The binder covers a largely helical surface on a winged helix-turn-helix transcriptional regulator from Eubacteriales, where exposed aromatic side chains lie among polar and charged ones. All structures and outcomes here are computed, and none comes from an assay.

Target sequence, possibly one domain of the protein: MREISSRNNPCYCINLRRAANSITKFYDKMFEGTGLTASQFSLLSGIKFMEPCSNAKLADYAKLDRSTITRNLKILKERGYIINSSKNESRESQVSLTDLGQEKIESCSVLWNEAQKSIEEKVGSENIKQLRKLLEFIEKL

Starting minibinder: MSPERKKRLKRLAEEFAREVRRELGDSSEVILALPNGYNYLLGVMSGAASWETFREEMKYYKLEEIVEKLRKQ

Folding the sequences together gives this model.
């Protein structure tokens, strides 16, 4: 019964959304003890390599709307993982990683790597290669 | 892995990322590849990933192509 599709749903959009929600839930569970969601860890990692960076740039990177980015950045600032860049007061506010943020990336990366390994083991390496290829095609629509 | 080697590898990864951004800009392909590559390297440092996994993921993110472009410049 479950070998084909438990929902037998013909809509590609709904199927992809449900699959994305399921894998996000899996990663969030992996991060449970860290106090971060998978999305927040992704943002923190992105900030490290784009800093100093604006909300607009981060929204584009994360493929999230501006309000979601603003909420997550507020949480990361309150926890001390990022700070505002004061280099140019006339420009849009920008953020940079703190030393505490770097330490958090390092500790969370252990769990991220475990989650990556678990997904590859459960799904199978060849299936993951095909999934990545299909996702690339879908993202170019 | 020794603390000194971990520190050196983190520094080298950060310098590499800066050079990639300087030469190729902040394109979506470049920016997506760098955080994931770094997180795999951190996994190697902690024992959560193997060097073989890191090497395979470098191929997936097309980082070899990025490095080749930098080498020719």
């Amino acid at each position: 019964m479950r070998e084909i599709s438990s929902r037998n749903n013909p809509c590609y959009c709904i199927n992809l959304r449900r699959a994305a929600n399921s894998i996000t839930k899996f990663y969030d569970k992996m991060f449970e003890g860290t106090g971060l969601t998978a999305s927040q860890f992704s943002l923190l990692s992105g900030i490290k390599f784009m800093e100093p960076c604006s909300n607009a740039k981060l929204a584009d990177y994360a493929k999230l709307d501006r309000s979601t980015i603003t909420r997550n950045l507020k949480i990361l600032k309150e926890r001390g993982y990022i700070i505002n860049s004061s280099k140019n007061e006339s420009r849009e506010s920008q953020v940079s990683l703190t030393d505490l943020g770097q330490e958090k990336i390092e500790s969370c990366s252990v769990l991220w790597n475990e989650a990556q390994k678990s997904i590859e083991e459960k799904v199978g390496s060849e299936n993951i290669k095909q999934l990545r290829k299909l996702l690339e095609f879908i993202e170019k629509l | 892995m020794s603390p000194e080697r971990k520190k050196r590898l983190k520094r080298l990864a950060e310098e590499f990322a800066r050079e990639v951004r300087r030469e190729l800009g902040d394109s979506s392909e470049v920016i997506l590849a760098l955080p994931n590559g770094y997180n795999y390297l951190l996994g190697v440092m902690s024992g959560a990933a193997s060097w073989e996994t890191f090497r395979e993921e470098m191929k997936y993110y097309k980082l070899e192509e990025i490095v080749e472009k930098l080498r020719k410049q």

The binder's helix 2 runs across this surface, flanked by helix 1 near target Phe49 and helix 3 near target Arg132. Each step alters the incumbent, the best design so far. Residues belong to the binder unless assigned to the target.

## Step 1: Ala13→Tyr

Ala13, in helix 1, has no steady target contact. Predicted affinity after Ala13→Tyr stands below the incumbent's. The tyrosine reaches target Phe49, and Tyr38 gains target Ile105, but Ala17 leaves that phenylalanine and the salt bridges of Lys10 and Glu14 disappear. The ring may be displacing helix 1.

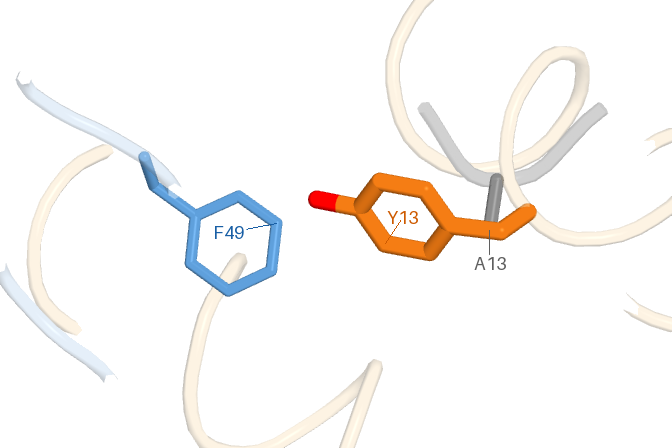
Ala13→Tyr beside target Phe49, with the old side chain gray, the new one orange and target residues blue. Throughout, dashed lines are the polar contacts of just the one model drawn; the text follows the consensus of the predictions, so the two can differ.

## Step 2: Leu42→Phe

Leu42, in helix 2, rests against target Ile105, Glu106 and Ser109. Per the model, Leu42→Phe probably lowers affinity sharply. No reliable binding arrangement emerges, perhaps because a rigid ring fits this spot poorly.

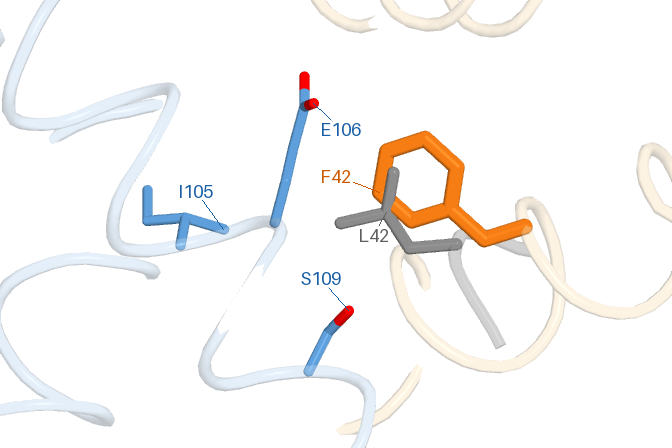
Leu42→Phe laid onto the earlier design's pose, with target Ile105, Glu106 and Ser109.

## Step 3: Lys62→Gly

Lys62 lies in the loop after helix 3, without lasting target contact. Relative to the incumbent, Lys62→Gly is predicted to bind better, and it is carried forward. Glycine makes no contact either, and Lys10, Glu14 and Ala17 lose theirs, so contacts do not explain the gain. Glycine's backbone freedom may suit the turn.

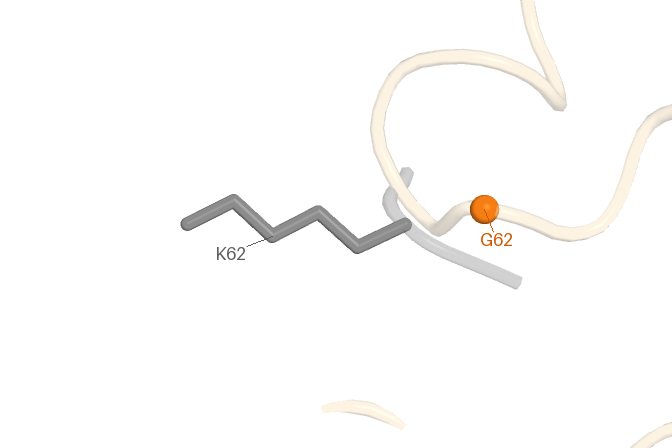
Lys62→Gly, with no target residue close enough to draw.

## Step 4: Ala13→Tyr

Ala13 still has no steady partner in the Gly62 design. If Ala13→Tyr goes ahead, the incumbent is expected to remain by far the better binder. This tyrosine finds no partner, and Arg21 loses its hydrogen bond to the backbone of target Phe49. Both attempts suggest that bulk here unsettles helix 1.

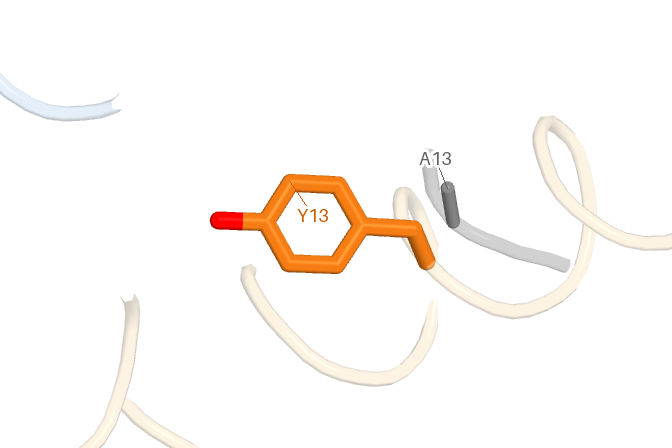
Ala13→Tyr, with no target residue near enough to show.

## Step 5: Leu34→Arg

Leu34, in helix 2, lies against target Phe49. Modelled affinity after Leu34→Arg falls far below the incumbent's. Arginine still touches the ring, but the Arg21 hydrogen bond goes. A second positive charge near this hydrophobic contact may disturb it.

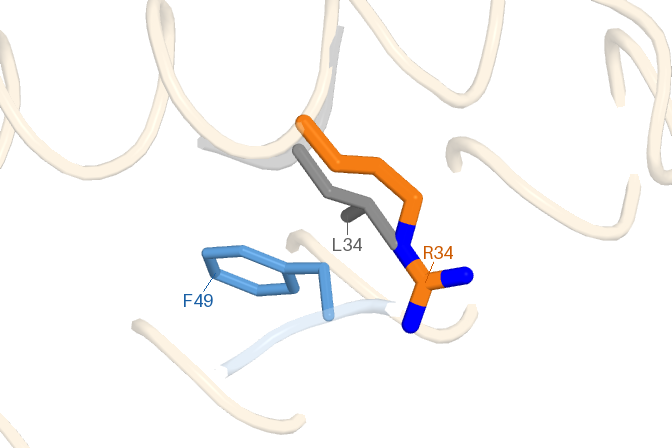
Leu34→Arg beside target Phe49.

## Step 6: Tyr38→Met

Tyr38, in helix 2, contacts target Lys48, Phe49 and Ile105 and hydrogen-bonds to target Gln102. Per the model, Tyr38→Met probably weakens binding greatly. The complex cannot be placed with confidence. Methionine lacks both the flat ring and the hydroxyl, and either loss could matter.

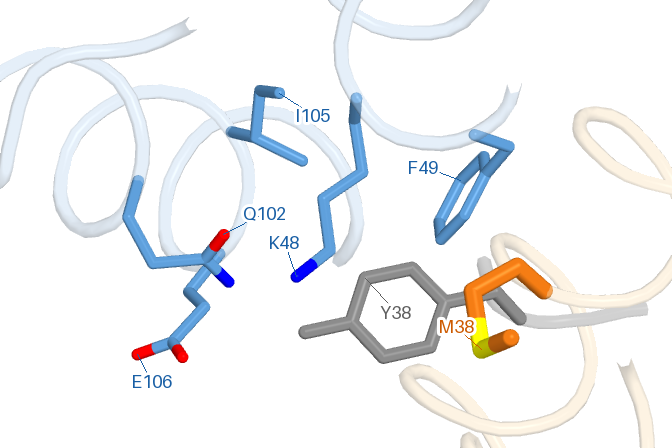
Tyr38→Met with target Lys48, Phe49, Gln102, Ile105 and Glu106.

## Step 7: Arg21→Glu

Arg21, in helix 1, hydrogen-bonds to the backbone of target Phe49. Relative to the incumbent, Arg21→Glu is predicted to bind worse. Glutamate holds no steady contact, plausibly because a carboxylate cannot donate a hydrogen bond to a backbone carbonyl.

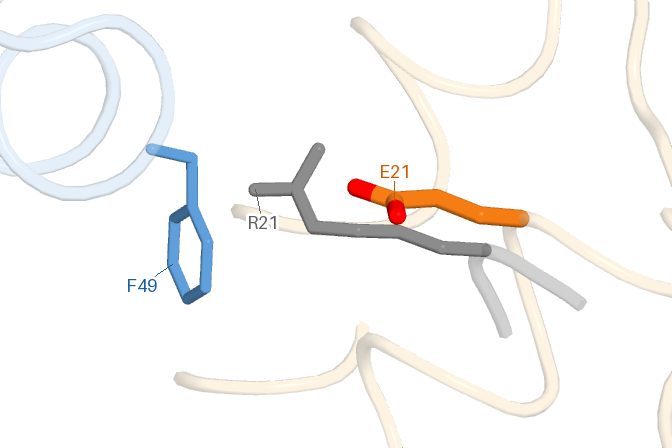
Arg21→Glu near target Phe49.

## Step 8: Leu34→Ile

Leu34 meets target Phe49 with a side chain that branches away from the backbone. If Leu34→Ile goes ahead, the incumbent is expected to bind far better than the variant. Isoleucine, which branches nearer the backbone, keeps the same partner, and the contacts leave the drop unexplained.

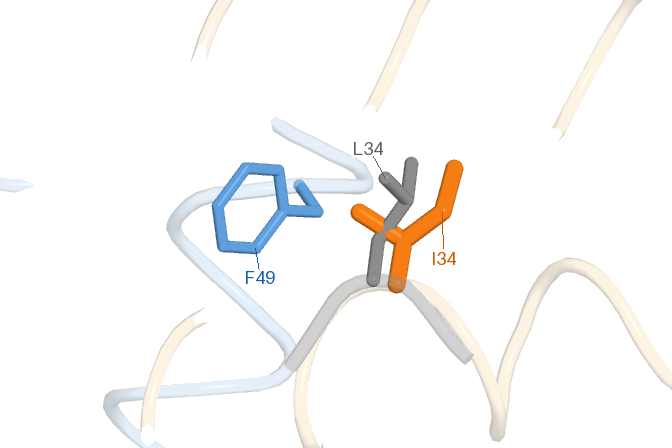
Leu34→Ile against target Phe49.

## Step 9: Tyr60→Trp

Tyr60, in helix 3, only grazes target Arg132. Predicted affinity after Tyr60→Trp stands about level with the incumbent's, and tyrosine stays. The larger ring reaches target Lys129, Arg132 and Lys133, but contact with such flexible, charged side chains may be worth little.

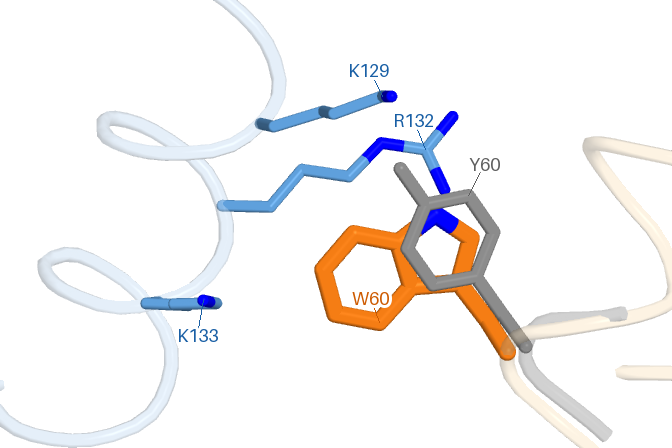
Tyr60→Trp with target Lys129, Arg132 and Lys133.

## Step 10: Leu34→Tyr and Ser46→Leu

In helix 2, Leu34 contacts target Phe49, while Ser46 brushes target Val110. Per the model, the pair probably lowers affinity steeply. Tyr34 keeps target Phe49, which Arg21 now packs against too, and Leu46 reaches target Glu106 and Val110. However, Pro35 and Tyr38 lose target Phe49, and Ile31 loses target Met50. Added bulk may shift the helix, though neither replacement can be blamed alone.

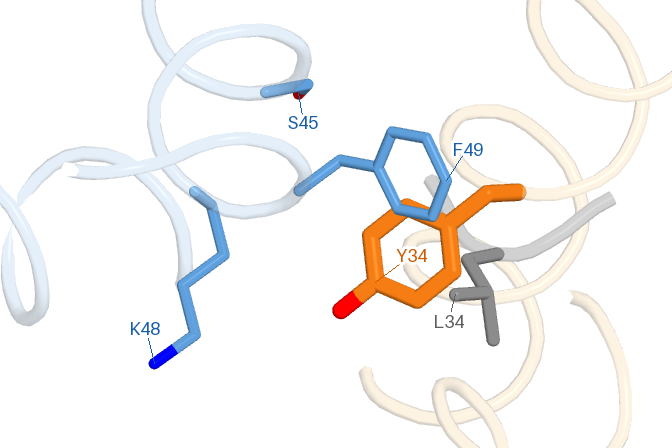
Leu34→Tyr with target Ser45, Lys48 and Phe49.

## Step 11: Ile31→Val

Ile31, early in helix 2, sits against target Met50 and Tyr61. Relative to the incumbent, Ile31→Val is predicted to bind about the same, and isoleucine stays. The shorter valine keeps only target Tyr61, suggesting that the methionine contact contributes little.

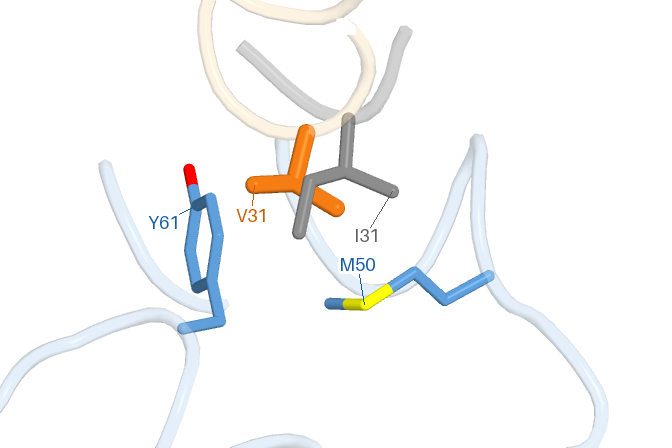
Ile31→Val with target Met50 and Tyr61.

## Step 12: Pro35→Ala

Pro35, within helix 2, touches target Ser45 and Phe49. If Pro35→Ala goes ahead, the incumbent is expected to be outperformed, so alanine is carried forward. Of the two partners it keeps target Ser45, to which Asn39 loses its hydrogen bond. Ser28 gains a hydrogen bond to target Asp60, and Ile31 reaches target Phe49. Alanine restores the backbone NH that proline lacks, which may let the helix settle more comfortably.

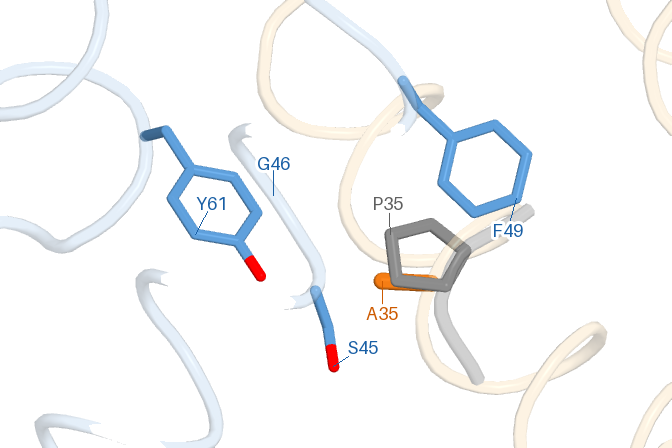
Pro35→Ala with target Ser45, Gly46, Phe49 and Tyr61.

## Step 13: Leu32→Ile and Leu42→Phe

In helix 2, Leu32 contacts target Tyr61, and Leu42 contacts target Ile105, Glu106 and Ser109. Predicted affinity after both replacements stands below the incumbent's. Ile32 keeps its partner, while Phe42 trades target Ile105 for Val110. Ala35 moves from target Ser45 to Phe49, Ala48 loses target Val110, and Asn39 bonds to target Ser109. Step 2 makes the ring the likelier cause, but Ile32 is not tested alone.

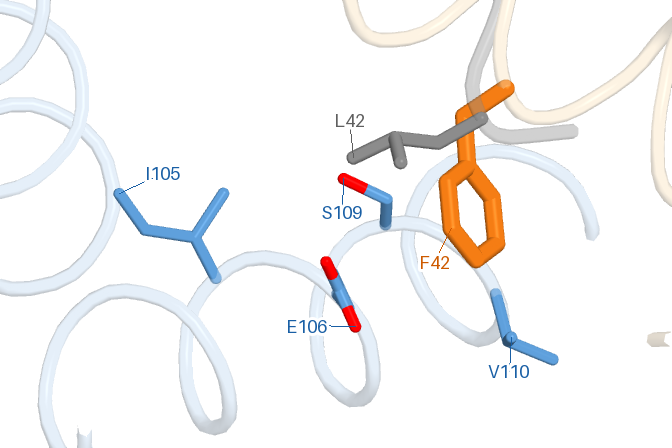
Leu42→Phe with target Ile105, Glu106, Ser109 and Val110.

## Step 14: Leu42→Ile and Leu63→Met

Leu42 has the same three partners, while Leu63, in helix 4, has no steady target contact. Per the model, the pair probably boosts affinity, and both replacements are carried forward. Ile42 keeps target Glu106 and Ser109, and Met63 remains without a partner. Target Glu106 gains a salt bridge from Lys6 and packing from Leu9, and Asn39 hydrogen-bonds to target Ser109. Ala48 loses target Val110, while Glu57 escapes the like charge of target Glu120. These shifts may explain the gain, but the credit cannot be divided between the replacements.

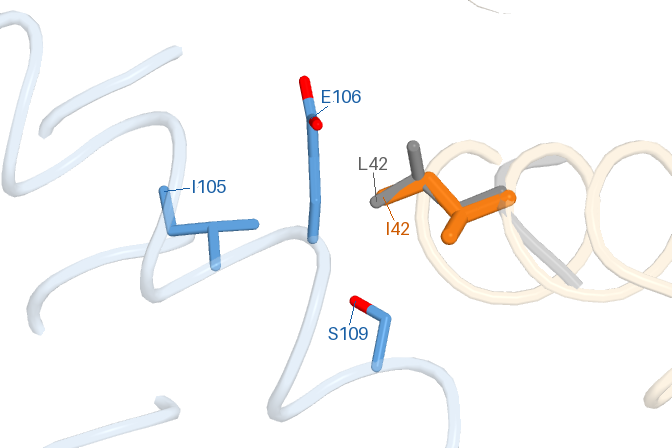
Leu42→Ile with target Ile105, Glu106 and Ser109.

## Step 15: Asn39→Ile

Asn39, in helix 2, nestles against target Phe41, Ser109 and Trp112, bonding to the serine and making a backbone hydrogen bond with target Asn113. Relative to the incumbent, Asn39→Ile is predicted to bind far worse. Isoleucine preserves everything except the hydrogen bond to the serine. Despite its aromatic neighbours, this site apparently prefers a polar amide.

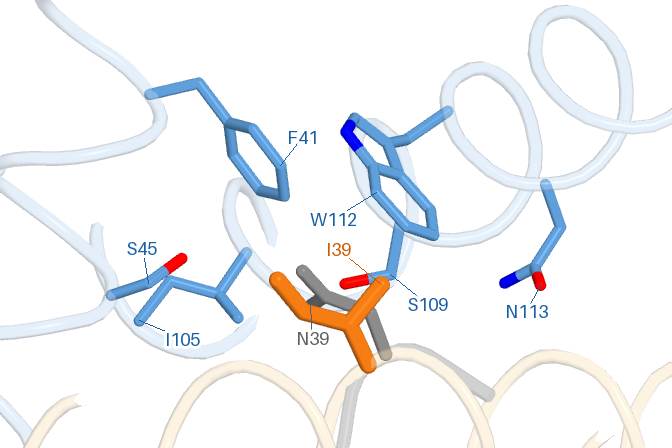
Asn39→Ile with target Phe41, Ser45, Ile105, Ser109, Trp112 and Asn113.

## Step 16: Leu34→Ile

Leu34 still rests on target Phe49, now next to Ala35. If Leu34→Ile goes ahead, the incumbent is expected to be roughly matched, so leucine stays. Ile34 keeps the contact, Ile31 loses target Phe49, and Glu29 gains a salt bridge to target Lys63. The contrast with step 8 suggests that tolerance depends on the surrounding sequence, which has changed at positions 35, 42 and 63.

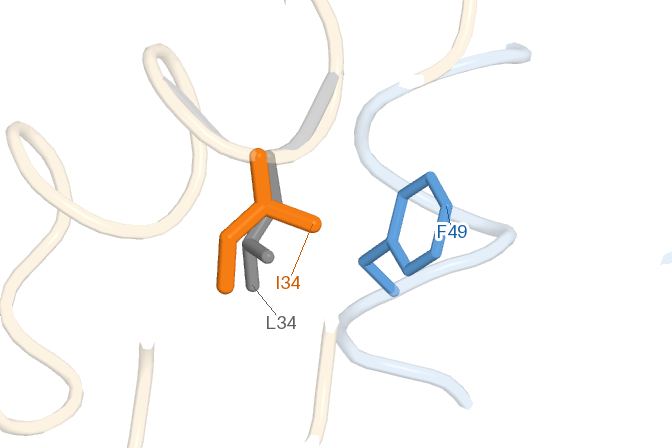
Leu34→Ile next to target Phe49.

## Step 17: Tyr61→Val

The binder's Tyr61, in helix 3, makes only glancing contact with target Arg132. Predicted affinity after Tyr61→Val stands about level with the incumbent's, and tyrosine stays. Valine has no steady partner, so the original contact probably matters little.

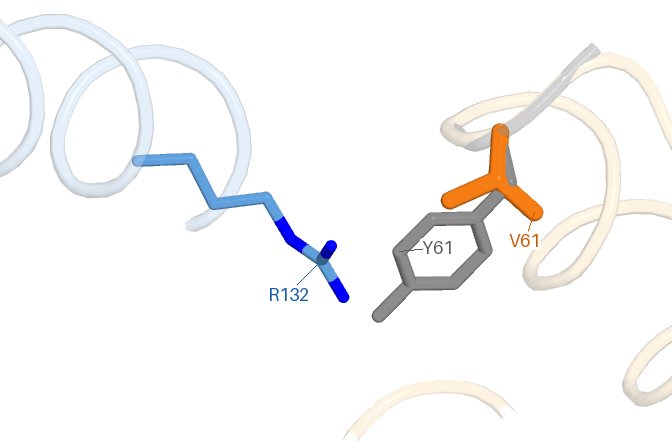
Binder Tyr61→Val near target Arg132.

## The resulting design

The best design comes from step 14 and carries Pro35→Ala, Leu42→Ile, Lys62→Gly and Leu63→Met. It is predicted to bind far better than the start, with a confidently modelled interface.

Final sequence: MSPERKKRLKRLAEEFAREVRRELGDSSEVILALANGYNYLIGVMSGAASWETFREEMKYYGMEEIVEKLRKQ

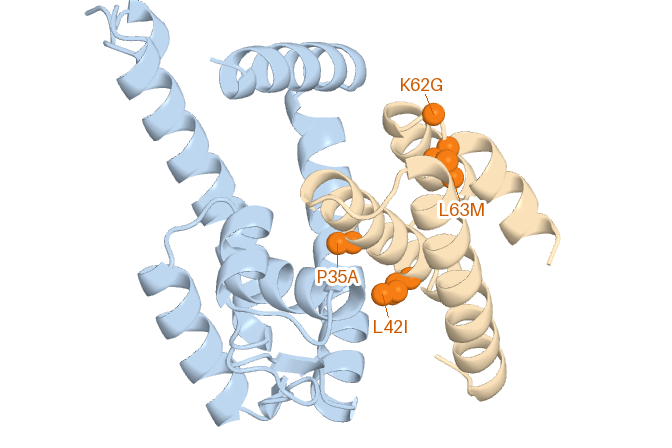
The final complex, with the target pale blue, the binder pale orange and side chains that differ from the start as orange spheres.

## What this target wants

The predictions favor an interface carried by helix 2. Tyr38 supplies a ring beside target Phe49 and a hydroxyl for target Gln102, while Asn39 offers an amide to target Ser109. Position 42 suits an aliphatic side chain, position 35 prefers alanine to proline, and leucine is the safest choice at 34. Position 31 accepts isoleucine or valine. Tyr40 contacts target Trp112 and Gln116, though its importance is untested.

Outside that helix, the predictions favor a hydrogen-bond donor at 21, a small residue at 13 and glycine at 62, and they are largely indifferent to the replacements at 60 and 61. They argue against large rings at 13 and 42, arginine at 34, glutamate at 21, and purely hydrophobic substitutes for Tyr38 or Asn39.